Student: The target is a cupin type-2 domain-containing protein from Chloroflexota: MKVFHLPESVKFDQHRPHAEPLHVDKMGRVLLFGLRPGQTVAEHSAPSSPVYIVVLSGKGIFTGGDGIEHVLGPGAMLVINPDESHAIRALEDALTFVAILHGSPWS

The starting antibody Fv, numbered sequentially along each chain, is: VH: EVQLVESGAEVKKPGASVKVSCKASGYTFTSHGITWVRQAPGQGLEWMGWITASYSITNYAQRLQGRVTMTTDTSTSTAYMELRSLRSDDTAVYYCARIVPDSRDKSNSWFDPWGQGTLVTVSS VL: DIQMTQSPSSLSASVGDRVTITCRASQSISNKLNWYQQKPGKAPKLLISAASRLQSGVPSRFSGSGSGTDFTLTISSLQPDDFATYYCQQNSTIRFTFGQGTKLEIK

The two are predicted to dock like this:
Amino acid sequence: MKVFHLPESVKFDQHRPHAEPLHVDKMGRVLLFGLRPGQTVAEHSAPSSPVYIVVLSGKGIFTGGDGIEHVLGPGAMLVINPDESHAIRALEDALTFVAILHGSPWS
Amino acid sequence: EVQLVESGAEVKKPGASVKVSCKASGYTFTSHGITWVRQAPGQGLEWMGWITASYSITNYAQRLQGRVTMTTDTSTSTAYMELRSLRSDDTAVYYCARIVPDSRDKSNSWFDPWGQGTLVTVSS
Amino acid sequence: DIQMTQSPSSLSASVGDRVTITCRASQSISNKLNWYQQKPGKAPKLLISAASRLQSGVPSRFSGSGSGTDFTLTISSLQPDDFATYYCQQNSTIRFTFGQGTKLEIK
């Protein structure tokens, strides 16, 4: 059993989003994202897995395959379908969220 | 045709660092991981670690933890392996290889293709 | 980490011989075993995946068997091109490990 205190584990990079791998194995990935204000995770997809996201702090714009922008803050959870294109942008405050994916890191 | 082309041979002194490059072509670089494997003269293969290109997630062999850093540059489809605080027993050929998940059973994987190998010689 | 032990470390054989190389895992790895061939000065080449599946272009004289902890690579009738070093590699975890290798030499 591994225990994480998520607010204390978050890291940021000055120039780009930081993805901290809290746990990685053949069955799944648990990533802790830290975005400084205005940083973006560029549009991409995860073809073999849904992406489960829980927002921890700050607010961001989350855009899925339908192009609809959702402004989400702490306590929001979303499910991105396998192969669904998505993008994320931090607003005025640093945005932190956890992302969980199935399968190995190269699947 | 998928290819991995590594940088040229290097000669280093103990205590220095080396950074080997591995340029990928013929596939979507962000769709696979890159692993590094080394082979000392007359010895077997030693897995060093891997990196995913999409999020730069790494995993390093325990023996090398603290001395190795793997990175990628997606704009040039290039992976890098840096080994610090070199010792004479770090003399080896350093291979990069692409990690390929089995399309029939994604819990299975292998390394294909491999780079041509980069000889790093550490001598005083 | 999972230790992989190959036997023998080296082997002398003649063209036409049947050759058997074994690999043992320190814990069960199901069928998550690959075999590679390496010739001097060259990168390793994948021969067999999933313990028994021949890769495209690999001669049918090569075969693999086993599951769990004990695995075998067999060359049914040795050819001059088969003198090389052979490595098993587990992929049951994302922390890959290789056997020590088996050098196959001309008698």
């Amino acid at each position: 059993m591994k225990v994480f205190h998520l607010p204390e584990s978050v890291k940021f990079d000055q120039h780009r989003p930081h993805a901290e791998p809290l746990h990685v194995d053949k069955m799944g990935r648990v990533l802790l994202f830290g975005l400084r204000p205005g940083q973006t995770v560029a549009e991409h997809s995860a073809p073999s897995s849904p992406v489960y996201i829980v927002v921890l702090s700050g607010k961001g714009i989350f855009t899925g395959g339908d192009g609809i922008e959702h402004v989400l803050g702490p306590g929001a959870m979303l499910v991105i379908n396998p192969d669904e294109s998505h993008a994320i942008r931090a607003l005025e405050d640093a945005l932190t969220f956890v992302a969980i994916l199935h399968g190995s890191p190269w699947s | 045709e998928v290819q991995l082309v590594e940088s040229g041979a290097e000669v280093k002194k103990p205590g220095a660092s080396v950074k080997v490059s591995c340029k990928a072509s013929g596939y979507t670089f962000t769709s696979h991981g890159i692993t590094w494997v080394r082979q000392a003269p007359g010895q077997g293969l030693e897995w060093m670690g891997w990196i995913t290109a999409s999020y730069s997630i790494t995993n390093y062999a325990q023996r090398l933890q603290g001395r190795v850093t793997m990175t990628t540059d997606t704009s040039t489809s290039t992976a890098y392996m840096e080994l610090r605080s070199l010792r004479s027993d770090d003399t080896a050929v350093y291979y990069c290889a692409r990690i390929v998940p089995d399309s029939r059973d994604k819990s299975n994987s292998w390394f294909d293709p491999w780079g041509q190998g980069t000889l790093v010689t550490v001598s005083s | 980490d999972i230790q992989m032990t190959q036997s023998p470390s080296s082997l002398s054989a003649s063209v036409g011989d049947r050759v058997t190389i074994t690999c043992r895992a320190s814990q069960s790895i199901s069928n998550k075993l690959n075999w590679y061939q390496q010739k001097p000065g060259k990168a390793p080449k994948l021969l067999i995946s999933a313990a028994s599946r021949l890769q495209s272009g690999v001669p049918s004289r090569f075969s693999g068997s086993g599951s769990g902890t004990d695995f075998t690579l067999t060359i049914s009738s040795l050819q001059p091109d088969d003198f090389a070093t052979y490595y098993c590699q587990q992929n049951s975890t994302i922390r890959f490990t290789f056997g020590q290798g088996t050098k196959l030499e001309i008698k």

Tutor: All structures and outcomes here are computational predictions, judged at the binding interface, rather than measurements.

Student: With heavy I57F, heavy N108A and light N91F, does the variant hold onto the target as well as before?

Tutor: No, it is predicted to hold on far less well. Originally, heavy I57 rests against target P21 and L31, heavy N108 grazes target K26, and light N91 makes a backbone hydrogen bond to that lysine. Two new rings may crowd these sites, but the variant has no reliable placement to confirm that. The starting design remains the template, which each round builds on.

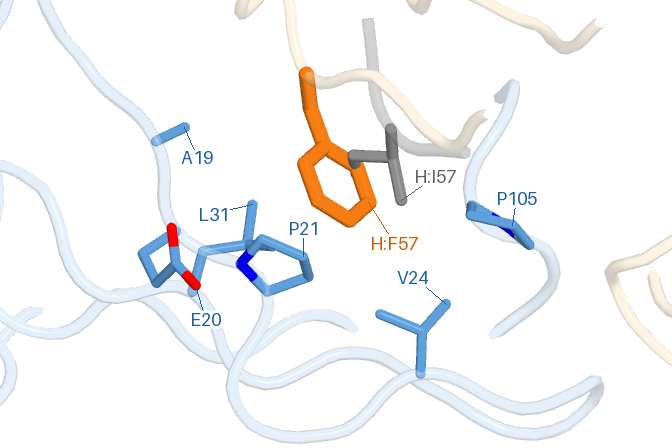
Heavy I57F near target P21 and L31, with the old side chain gray, the new one orange and target residues blue. Throughout, dashed lines are the polar contacts of just the one model drawn; the text counts only contacts that most of the models share.

Student: Do heavy S31L, I99L and K106H with light S92W make a stronger binder?

Tutor: No, a much weaker one is predicted, with no trustworthy bound structure. Heavy I99 lies against target W106, while the other three positions only brush the target. Leucine keeps the hydrophobicity but branches differently, which could matter against a flat ring, though any of the four changes could be responsible.

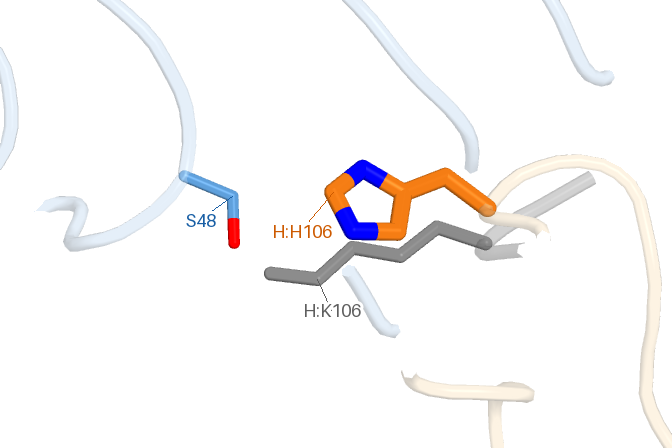
Heavy K106H beside target S48, overlaid on the template's pose.

Student: Imagine heavy S31Y with light N91L and F96Y. How would affinity compare?

Tutor: Predicted affinity is far lower, and the binding mode is unresolved. Light F96 also presses on target W106, and tyrosine might bury a hydroxyl there without a partner. Meanwhile, light 91 turns nonpolar beside the charged target K26, and heavy 31 gains bulk.

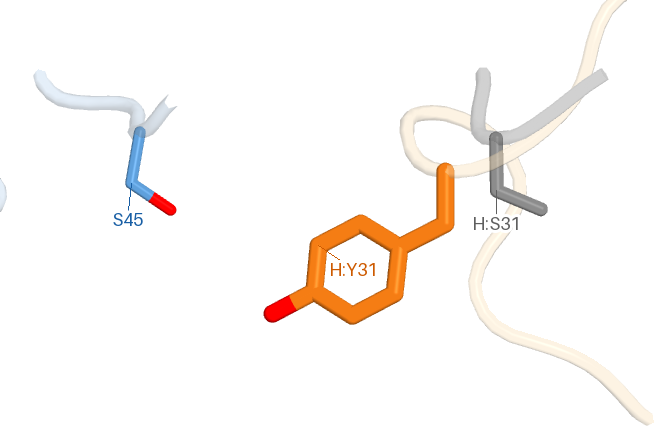
Heavy S31Y near target S45.

Student: Does heavy T52N with light T93V and I94F bind less or more avidly?

Tutor: Far less avidly, by prediction. In the template, heavy T52 meets target P105, light T93 skims target K26, and light I94 nestles among target V24, D25, K26 and W106. Phenylalanine may not fit that niche, but the new pose is too uncertain to tell.

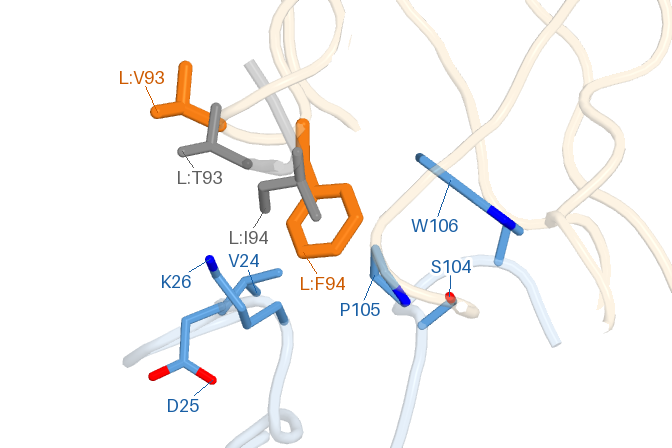
Light I94F and T93V near target V24, D25, K26 and W106.

Student: Which way do heavy W50Y, P101Y and S109R with light I94F shift affinity?

Tutor: Sharply downward, in a prediction that cannot place the antibody securely. All four original residues touch target W106, heavy S109 only lightly, and heavy W50 also covers target V24 and P105. Reshaping so much around one tryptophan plausibly spoils the fit.

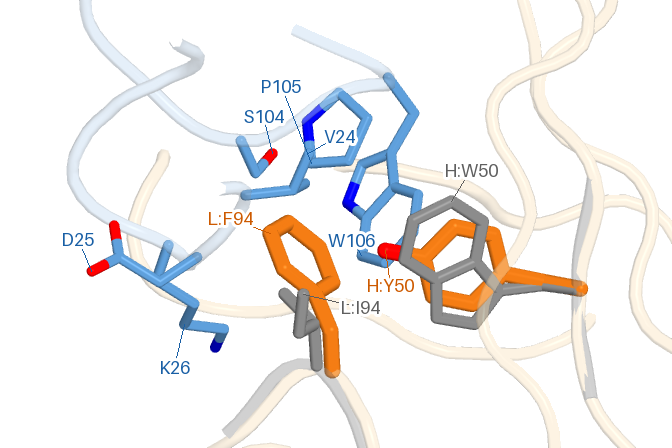
Light I94F and heavy W50Y around target V24, P105 and W106, overlaid on the template's pose.

Student: Do heavy G33W and I99M make it a weaker binder?

Tutor: Yes, much weaker in the model, with no convincing pose. Heavy G33 sits at the edge of target W106 and, lacking a side chain, may leave room that tryptophan would fill. The methionine also alters a contact with that ring, so the cause stays open.

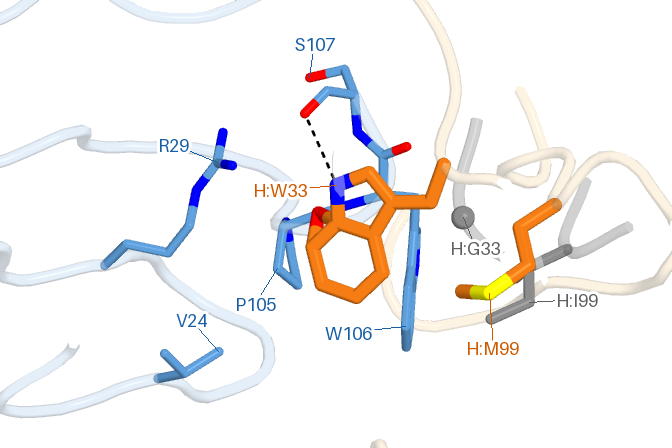
Heavy G33W and I99M near target P105 and W106.

Student: With heavy W50M, heavy I99L and light F96M, does it hold on just as well?

Tutor: No, the predicted hold is far poorer, and the docking is unreliable. Three residues against target W106 stay hydrophobic, but two rigid rings become flexible chains. That suggests hydrophobicity alone is insufficient here.

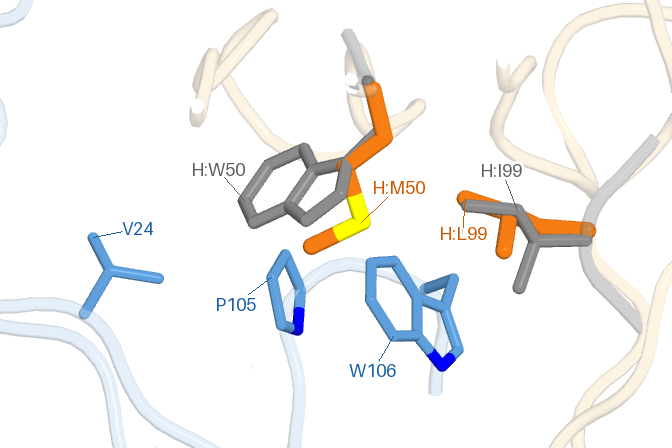
Heavy W50M and I99L by target V24, P105 and W106, overlaid on the template's pose.

Student: Is the variant with heavy G33L, S107G and S109R plus light I94V a stronger binder?

Tutor: No, it is predicted to be far weaker, without a dependable structure. Heavy 33 and 109 grow beside target W106 while light 94 shrinks. Glycine could also loosen the loop where heavy S107 makes a backbone hydrogen bond to target K26. These remain guesses.

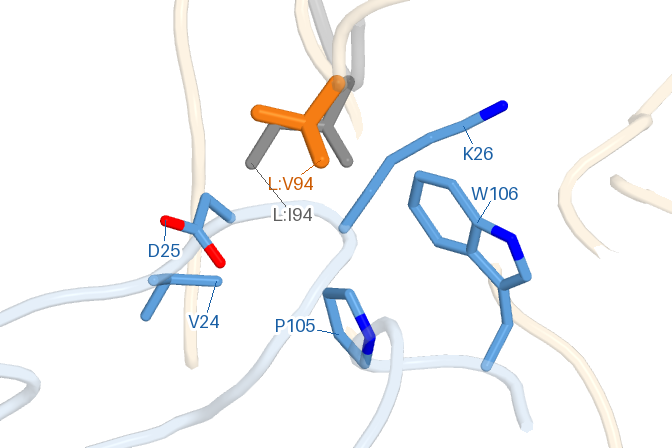
Light I94V among target V24, D25, K26 and W106, overlaid on the template's pose.

Student: Suppose only heavy I99V, light N91Q and light F96V differ from the template. How does affinity compare?

Tutor: Computed affinity is much lower, and no clear binding mode emerges. Both valines shorten side chains that touch target W106, possibly leaving gaps, while glutamine lengthens the residue beside target K26. The template is still the starting design.

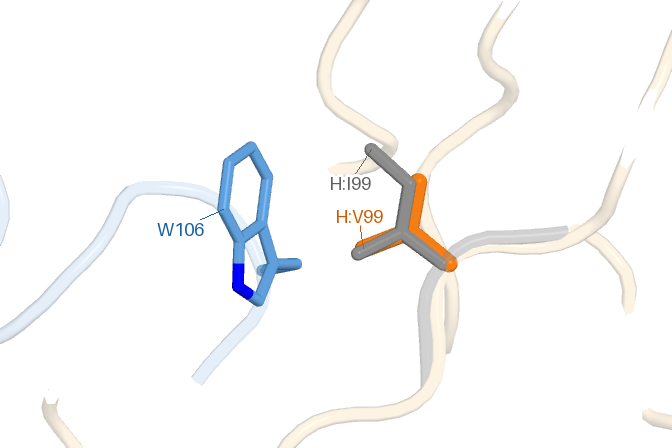
Heavy I99V beside target W106, overlaid on the template's pose.

Student: Do heavy S31R and S54L make it bind less or more avidly?

Tutor: More avidly, the prediction says. Heavy S54 has no consistent contact, whereas leucine reaches target H44, offering a nonpolar surface to its ring. Heavy R31 still only brushes target W106, and now P47 too. The leucine contact is the likelier explanation, although neither change is tried alone. Both enter the template.

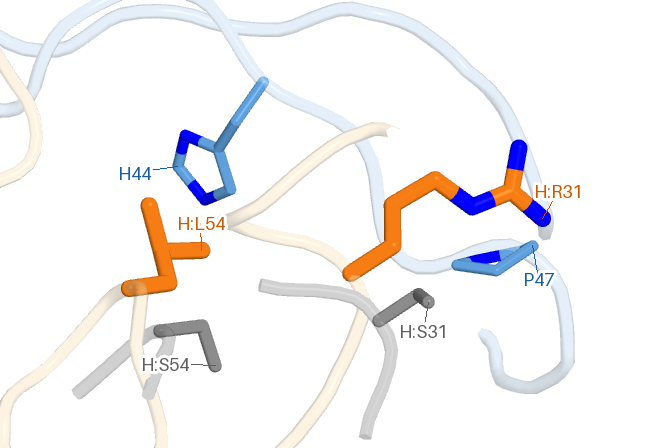
Heavy S31R and S54L near target H44 and P47.

Student: In which direction do heavy Y55P, I99Q and S109P with light T93V move affinity?

Tutor: Downward, as modelled. Heavy Y55 spreads over target A19, L31, F33 and H44, hydrogen bonding to the last, but proline only grazes A19 and L31. Heavy Q99 largely lets go of target W106, and light 93 stays marginal. Heavy P109 gains packing on target W106, and neighboring residues gain contacts with target K26. These apparently cannot offset the losses, which include heavy L54 on target H44 and heavy P101 on target W106.

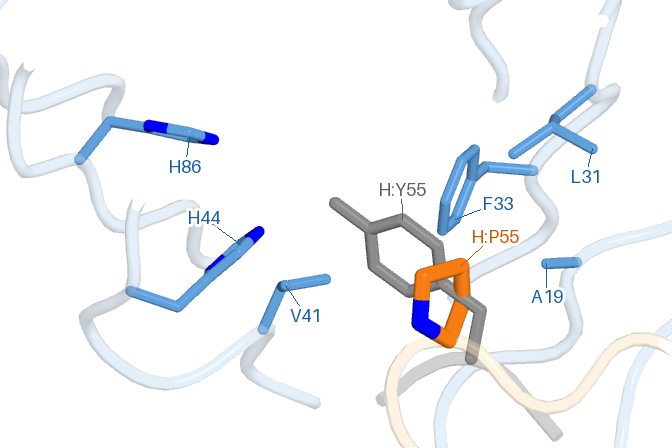
Heavy Y55P near target A19, L31, F33 and H44.

Student: Do heavy Y55R, heavy S107D and light I94V weaken binding?

Tutor: Yes, predicted binding is weaker. Heavy R55 still lies along target F33 and H44, but loses A19, L31 and the hydrogen bond. Light V94 keeps target D25 and W106 but gives up V24 and K26, though heavy W50 picks up V24. Heavy D107 preserves the backbone bond to target K26. Reduced nonpolar coverage is a plausible cause, and the template stays.

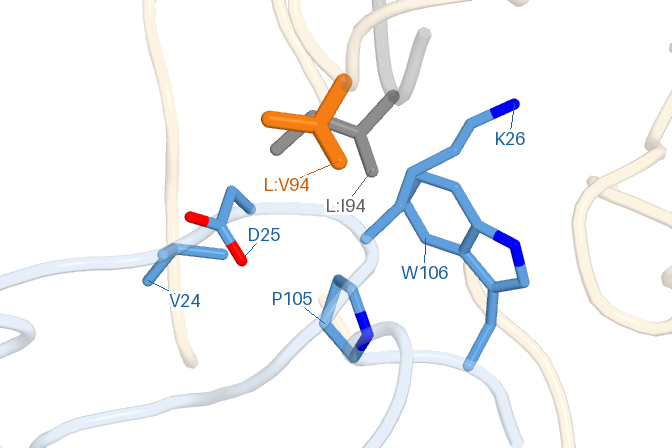
Light I94V near target V24, D25, K26 and W106.

Student: With heavy R31I, W50I and L54N, is the hold as good as before?

Tutor: No, it is expected to be far worse, and the pose is undetermined. The changes remove heavy W50's broad ring from target P105 and W106, make the residue against target H44 polar, and take the charge from heavy 31. Their separate effects are unknown.

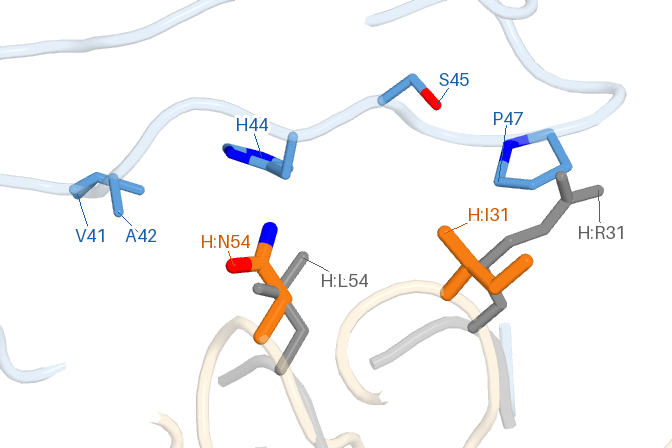
Heavy L54N and R31I near target H44 and P47.

Student: Do heavy T52V, S56N and S107E give a stronger binder?

Tutor: Yes, stronger in the prediction. Heavy T52 only skims target P105 in this template, while valine, with a methyl replacing the hydroxyl, settles against P105 and W106. Heavy N56 makes no lasting contact. Heavy E107 keeps the backbone bond to target K26, and its charge may suit that lysine, though no salt bridge appears. Other contacts come and go, so credit is uncertain. All three changes carry forward.

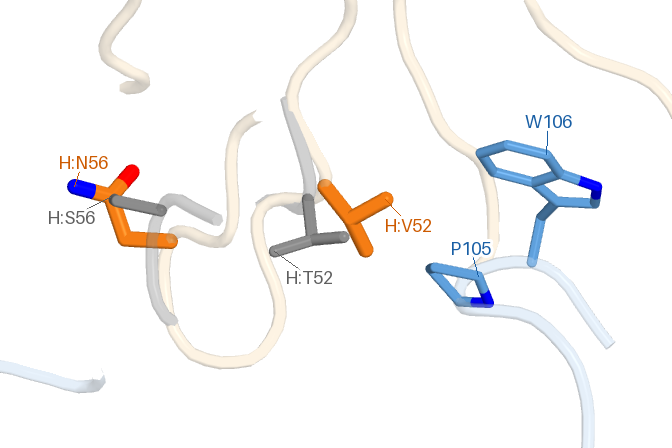
Heavy T52V and S56N near target P105 and W106.

Student: Imagine heavy V52T, Y55F and P101V with light N91D. How does affinity compare with the template's?

Tutor: Predicted affinity is higher. Light D91 keeps its backbone bond to target K26 and adds a salt bridge. Heavy F55 loses the hydrogen bond to target H44 but still packs there and on F33, trading L31 and L101 for A19 and V41. Heavy V101 touches target S107 as well as W106, while the restored heavy T52 keeps only target P105.

Elsewhere, heavy R31 gains a hydrogen bond to target S45 and a salt bridge to target D83, and heavy S109 bonds to target K26. Better charge pairing may contribute, but no change is isolated. All four are kept.

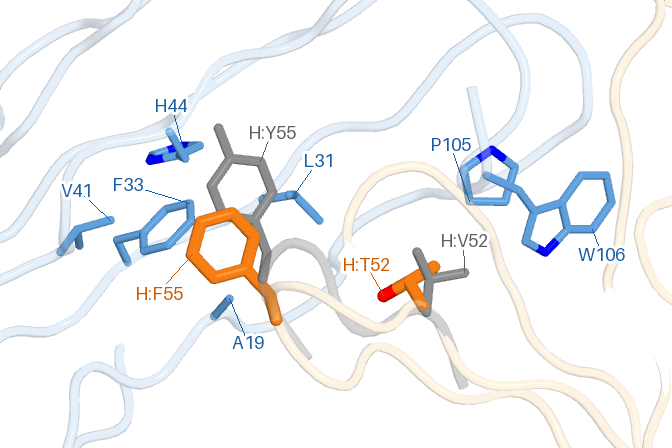
Heavy Y55F and V52T near target F33, V41, H44 and P105.

Student: Which design comes out best?

Tutor: That last variant, predicted to bind far better than the start, with a confidently modelled interface. It carries heavy S31R, S54L, Y55F, S56N, P101V and S107E, plus light N91D.

Its sequence is: VH: EVQLVESGAEVKKPGASVKVSCKASGYTFTRHGITWVRQAPGQGLEWMGWITALFNITNYAQRLQGRVTMTTDTSTSTAYMELRSLRSDDTAVYYCARIVVDSRDKENSWFDPWGQGTLVTVSS VL: DIQMTQSPSSLSASVGDRVTITCRASQSISNKLNWYQQKPGKAPKLLISAASRLQSGVPSRFSGSGSGTDFTLTISSLQPDDFATYYCQQDSTIRFTFGQGTKLEIK

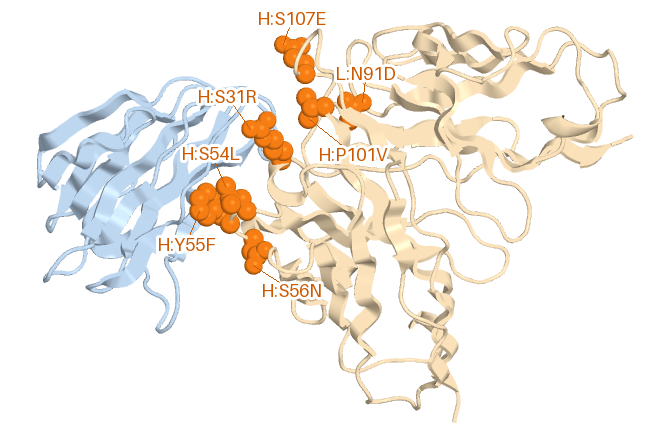
The whole final complex, target pale blue and antibody pale orange, with side chains that differ from the start as orange spheres.

Student: What does this target want from a binder?

Tutor: The predictions favor a fitted hydrophobic cradle for target W106, built from heavy W50, I99 and V101 with light I94 and F96. Around target F33 and H44, they favor an aromatic ring at heavy 55, with no need for a hydroxyl, and leucine at heavy 54, while heavy I57 covers target A19 and P21. They also favor complementary charges: light D91 for target K26, supported by hydrogen bonds from heavy 107 and 109, and heavy R31 for target D83.

They discourage bulk at heavy 33, proline or arginine at heavy 55, and replacing heavy W50, heavy I99, light I94 or light F96, even conservatively. Every round changes several residues, so these preferences are inferred from combinations.